Our target was a LysM domain-containing protein from Rhizophagus irregularis.

Target sequence: MTCHDLISTIDYDKRILFEISLVRISVRQGDTLYAIANAFHISLQALEAANPGVTPDRIYPGQAIWIP

Starting nanobody, numbered sequentially along the chain: QVQLQESGGGLVMTGGSLRLSCAVSGRGFSILDMAWFRQAPGKEREFVSGMDWDDGSTYSADSVKDRFTISRDKTKNTVYLQMNSLKPEDTAVYYCAAEVVYYDYDTGYIVERVYWGQGTQVTVSS

Structure prediction before any mutation:
């Protein structure tokens, strides 16, 4: 059993939030990564870098997005 | 603004006990989770113990789970870490962290984020 096994009983996203101290929001209906970046006054490139694996043309309501 | 203030650190002999406290102050937020982390000199910060604020379920790192107990007082927005059977290896700065949720009027988003305390030093001597 590893530290991951113990920590896995805590929401994995919450553990990451604690360790990296990023802000998290949920995508709203009709949002785009561009609109989110503008709302938080960051570049789209910075937002994409903080969210590896998120495809800019395929985000959905309720999806968690990290704000650097 | 959310602020966290740790207290209760100090110098203690091997085998001793300490109780850390962390009070969360501010308005306009809800606490989701609280956790303790620690960082020894020259090492990366590591998780110690955490809890779900609403249901009170707790989890601790294997290295401390039989010696440290996290608890809370919801009426004081305060989390505690009871540290027993302390070892020199437990020497570190201990940080309290809170995951909170609030509505950000500037962006119109509900925001989840972590706030950290300044840390409290725990030193365990031989």
């Amino acid at each position: 059993m590893t530290c991951h096994d113990l920590i896995s009983t805590i929401d994995y996203d919450k553990r990451i939030l604690f360790e990296i101290s990023l802000v998290r929001i949920s995508v709203r209906q009709g949002d785009t990564l561009y609109a989110i970046a503008n709302a938080f006054h960051i570049s789209l490139q910075a937002l994409e870098a903080a969210n590896p694996g998120v495809t800019p043309d395929r985000i959905y309501p309720g999806q968690a997005i990290w704000i650097p | 603004q959310v602020q966290l203030q740790e207290s209760g650190g100090g110098l203690v002999m091997t085998g001793g006990s300490l109780r850390l406290s962390c009070a969360v102050s501010g308005r306009g937020f809800s606490i989701l989770d609280m956790a303790w982390f620690r960082q020894a000199p020259g090492k990366e910060r590591e998780f110690v113990s955490g809890m779900d604020w609403d249901d009170g379920s707790t989890y601790s790192a294997d290295s401390v789970k039989d010696r440290f107990t996290i608890s809370r007082d919801k009426t004081k927005n305060t989390v505690y870490l009871q540290m027993n059977s302390l070892k020199p290896e437990d020497t570190a700065v201990y940080y309290c962290a809170a995951e909170v949720v609030y509505y950000d009027y500037d962006t119109g988003y509900i925001v989840e984020r972590v706030y950290w305390g300044q840390g409290t030093q725990v030193t365990v001597s031989s």

Every structure and binding effect described here was predicted by computer, and none was measured.

When D33E/I110D/V111N was applied to the nanobody, predicted binding went up. In CDR1, D33 had touched target K14 and F18 and formed a salt bridge with the lysine, whereas E33 held no steady contact in the shifted pose. In CDR3, position 110 only grazed the target before and after, and N111 kept target V23 while giving up valine's contacts with I25 and F40. These losses did not explain the gain, but the design, with all three replacements, became the incumbent, our best so far.

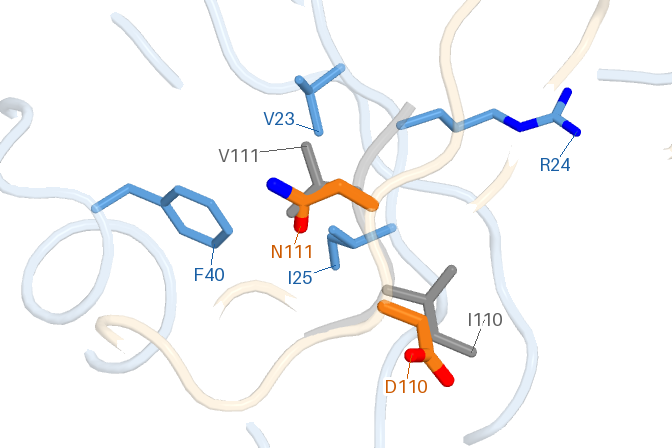
V111N and I110D, with old side chains in gray, new ones in orange, and target V23, R24, I25 and F40 in blue. Throughout, dashed lines are the polar contacts of just the one model drawn; the text goes by what most predictions agree on, which may be fewer bonds.

With V114T, engagement with the target likely remained steady. Neither valine nor the similarly shaped threonine found a lasting partner at this CDR3 position. Binder Y109 lost its hydrogen bond to target R28 at no evident cost, and the incumbent stayed.

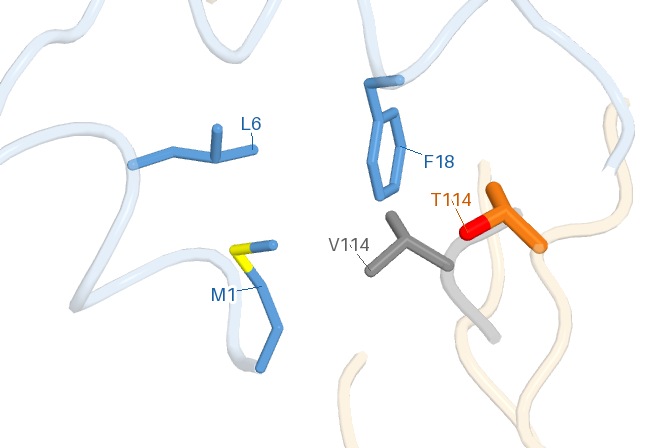
V114T, shown with target M1, L6 and F18.

The N111D design was compared with the incumbent, and its predicted binding was judged far worse. Asparagine had rested against target V23; with aspartate, no reliable complex emerged. Since the two are nearly the same size, the likely problem was a negative charge beside a hydrophobic surface.

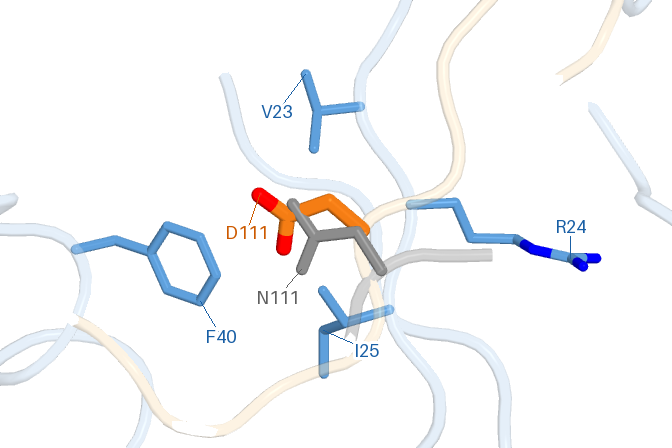
N111D, with target V23, R24, I25 and F40.

Built into the incumbent, E99D/T107A/Y109A sharply loosened modelled binding. Consider what these CDR3 residues had been doing. E99 had formed a salt bridge with target R24, and T107 had leaned on target A39 and F40. Y109 had lain against target I25, R28 and F40 while hydrogen bonding to R28 and D31. Shortening all three left no convincing pose, though the blame could not be divided among them.

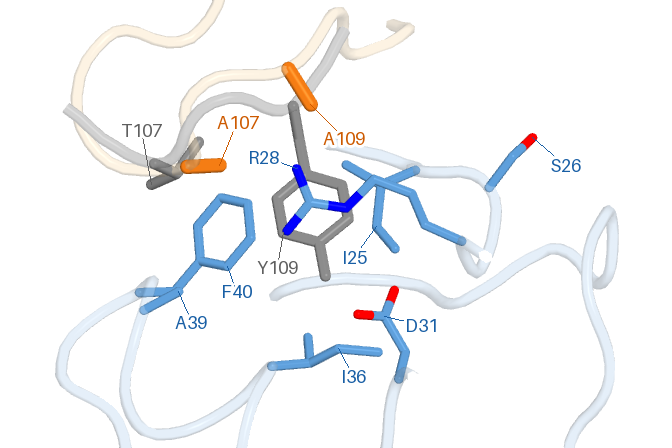
Y109A and T107A laid onto the earlier pose, with target I25, R28, D31, A39 and F40.

When E112F/V114T was applied, computed binding rose, and this design became the incumbent. In CDR3, F112 gave up glutamate's salt bridge to target R24 but kept both the packing and the backbone-to-backbone hydrogen bond with it. An aromatic ring can lie favorably along an arginine, which may have compensated. T114 now touched target F18. Because V114T alone had been neutral, the gain probably came from the phenylalanine or from the pair together.

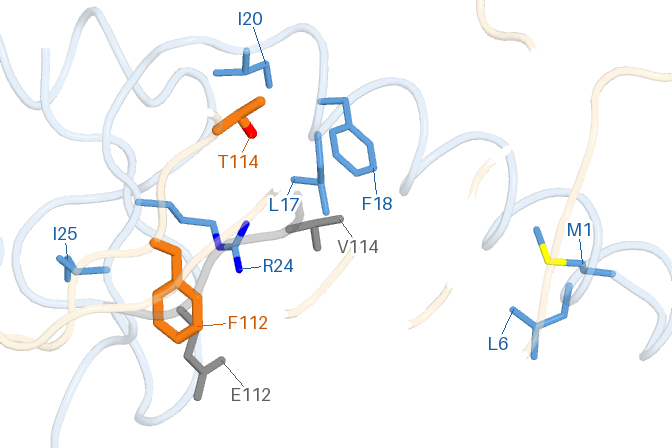
E112F and V114T, with target L17, F18, R24 and I25.

With A97V/Y109F/D110L, engagement likely faded severely, and the binder could not be placed with confidence. A97, at the base of CDR3, had sat against target F18, where valine may have been too bulky. Phenylalanine lacked the hydroxyl that Y109 could offer target R28 and D31, while D110 had only skimmed the surface. Crowding and lost hydrogen bonds were both plausible causes, but neither was isolated.

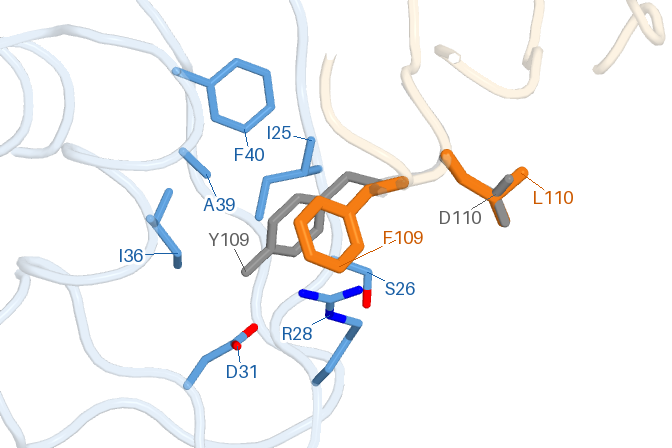
Y109F and D110L laid onto the earlier pose, with target I25, R28, D31 and F40.

Set against the incumbent, the reversion N111V was predicted to bind worse. Asparagine had nestled against target V23, whereas valine merely brushed V23, R24 and I25. The pose shifted, and binder Y109 picked up target I36. So a greasier residue beside a greasy patch did not help, perhaps because asparagine seated the loop better.

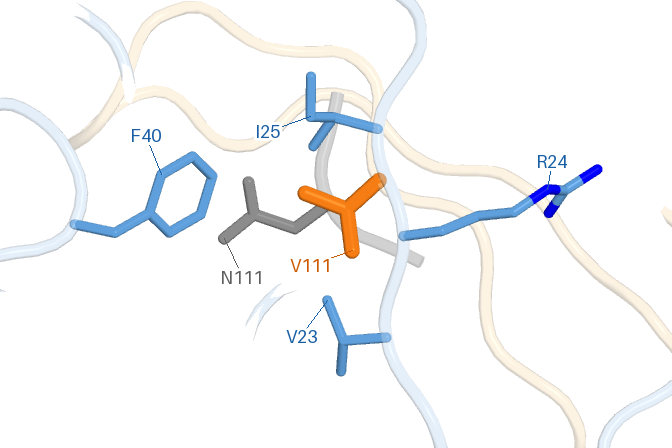
N111V, with target V23, R24, I25 and F40.

Introduced together, A97L/T107L/F112E greatly weakened predicted binding and left no dependable pose. The leucines added bulk where small residues had met the target, A97 at F18 and T107 at A39 and F40, and the glutamate removed the ring beside target R24. Any of these could have contributed.

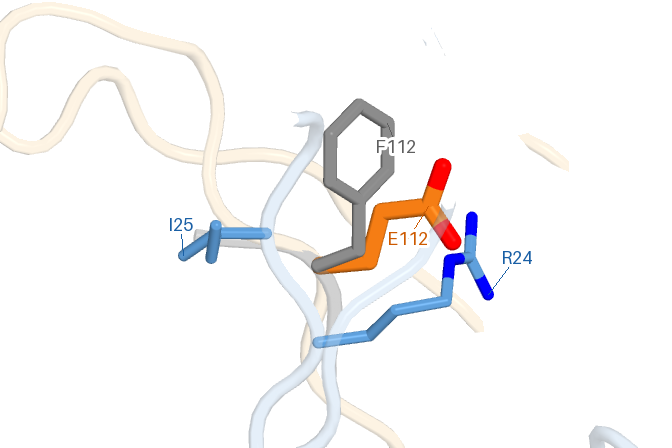
F112E laid onto the earlier pose, with target R24 and I25.

When E33W was applied, modelled binding stayed flat. In the incumbent, E33 had by now settled against target K14 and F18, with a salt bridge to K14. Tryptophan instead met target T2, C3 and L6 in a shifted pose. Binder R45 reached target F18, while binder D52 and T114 gained hydrogen bonds to target C3 and S21, respectively. One set of contacts apparently paid for the other, and the replacement was not kept.

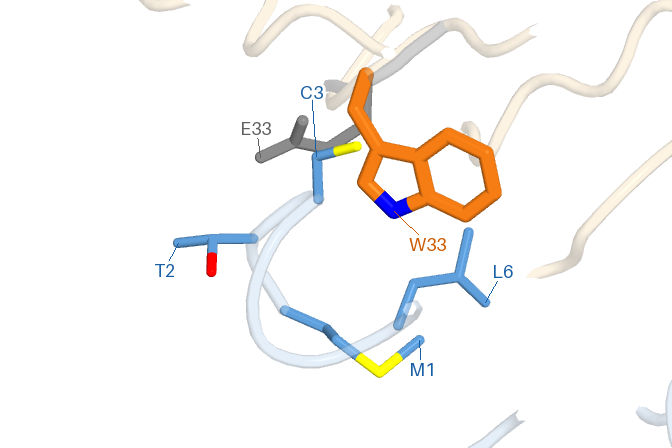
E33W, with the old binder laid onto the new pose beside target M1, T2, C3 and L6.

The Y59E design's engagement likely held level. This CDR2 tyrosine had rested on target K14, so you might expect glutamate to form a salt bridge there. Instead the pose moved, E59 found no stable partner, and the incumbent remained.

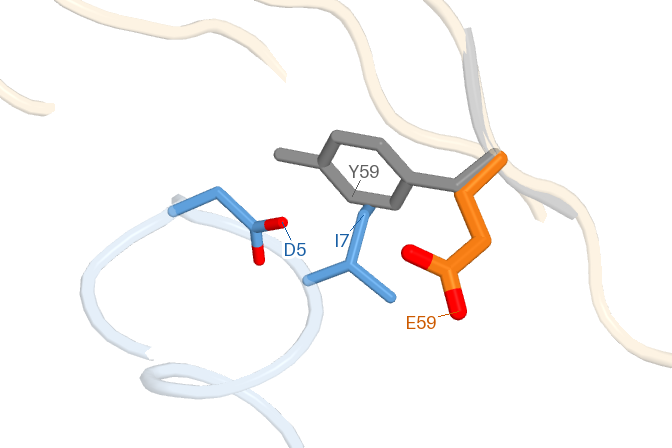
Y59E, with the old binder laid onto the new pose beside target D5 and I7.

R113L was weighed against the incumbent, and its computed binding came out worse. At this CDR3 position, arginine and leucine both lay against target V23, so the contacts did not explain the drop.

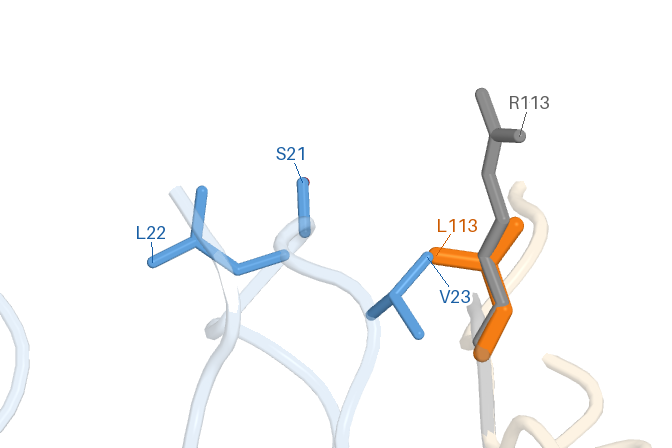
R113L, with target S21, L22 and V23.

Engineered into CDR3, Y102R/G108P drastically loosened predicted binding, and no trustworthy pose remained. Y102 had hardly reached target V23, but the backbone of G108 had hydrogen bonded to target R28. Proline restricts the backbone and has no amide hydrogen, so it may have distorted that part of the loop, although the new arginine could not be ruled out.

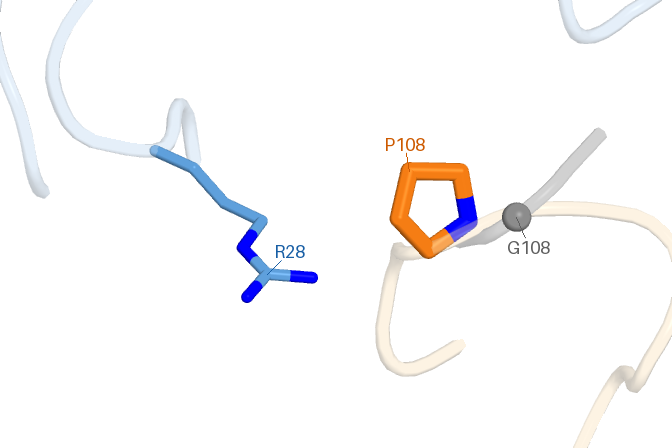
G108P, with target R28.

When E99I was applied, predicted binding went up, giving a new incumbent. The binder traded a salt bridge with target R24 for packing against L17 and F18 on a target helix, and its framework W116 gained contact with target E19. Covering those hydrophobic side chains with isoleucine was apparently worth more than the charge pair.

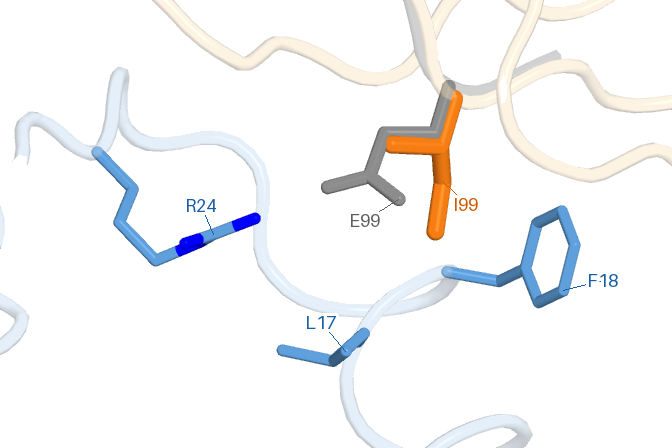
E99I, with target L17, F18 and R24.

With Y59R, engagement likely faded. In this incumbent the tyrosine had lain against target D11 and K14, whereas arginine held on to nothing, perhaps being repelled by the lysine. Binder I99 gained target K14, but the framework lost ground: F37 and R45 let go of target E19, and F47 of target R15.

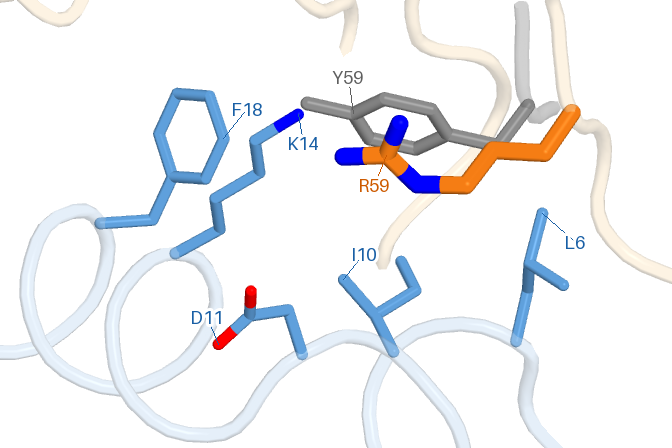
Y59R, with target I10, D11, K14 and F18.

The N111V/F112E/T114I design was set beside the incumbent, and its modelled binding was judged far worse. V111 touched target F40 as well as V23, and E112 regained the salt bridge to target R24. But where T114 had touched target F18 and hydrogen bonded to the backbone of L17, isoleucine, with no hydroxyl, met target I10. The binder shifted toward target C3, H4 and I7, its E33 and A35 left F18, and the salt bridge to target K14 broke. Slipping away from F18 may have been the main cost.

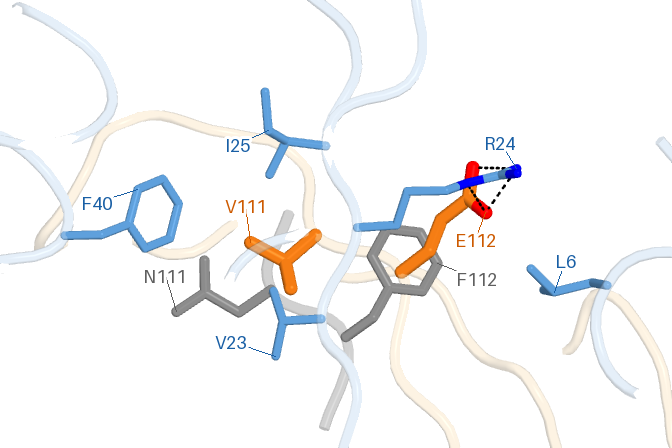
F112E and N111V, with target V23, R24, I25 and F40.

Placed in the incumbent, A35L/Y109L severely weakened computed binding, leaving no credible complex. A35 in CDR1 had sat against target F18, which leucine may have crowded. L109 offered neither a ring for target I25 and F40 nor a hydroxyl for R28 and D31. The two effects could not be separated.

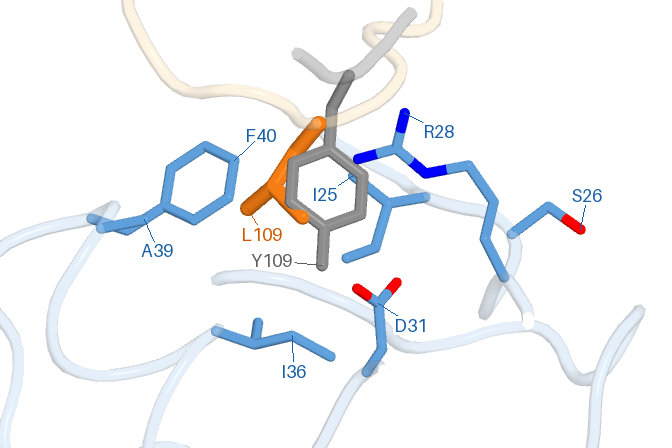
Y109L, with target I25, R28, D31 and F40.

The best design overall therefore carried D33E/E99I/I110D/V111N/E112F/V114T. It was predicted to bind far better than the starting nanobody, with moderate confidence in its interface.

Final sequence: QVQLQESGGGLVMTGGSLRLSCAVSGRGFSILEMAWFRQAPGKEREFVSGMDWDDGSTYSADSVKDRFTISRDKTKNTVYLQMNSLKPEDTAVYYCAAIVVYYDYDTGYDNFRTYWGQGTQVTVSS

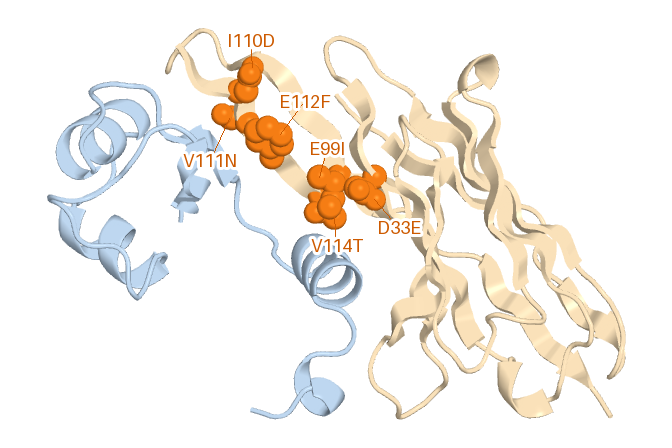
The whole final complex, with the target in pale blue, the binder in pale orange, and side chains that differ from the start as orange spheres.

So what did this target want from a binder? The predictions favored a largely hydrophobic cradle for target F18: small alanines at binder positions 35 and 97, aromatic F37 and W116, and an isoleucine at 99 that also covered target L17. Binder T114 added a hydrogen bond to the target backbone. Around the rim, binder E33 and R45 paired with target K14 and E19, although position 33 also tolerated tryptophan.

Along the target's strand and the surface beside it, the predictions favored a CDR3 with T107, a flexible G108, and a tyrosine at 109 supplying both ring and hydroxyl. They preferred neutral asparagine at 111, arginine at 113 and probably phenylalanine at 112, and salt bridges to target R24 appeared dispensable.

They argued against aspartate or valine at 111, leucine at 113 and arginine at 59. Every design that enlarged A35 or A97, replaced T107 or Y109, or put proline at 108 was also predicted to bind far worse, but those replacements always came in company, so that warning applied most firmly to the combinations.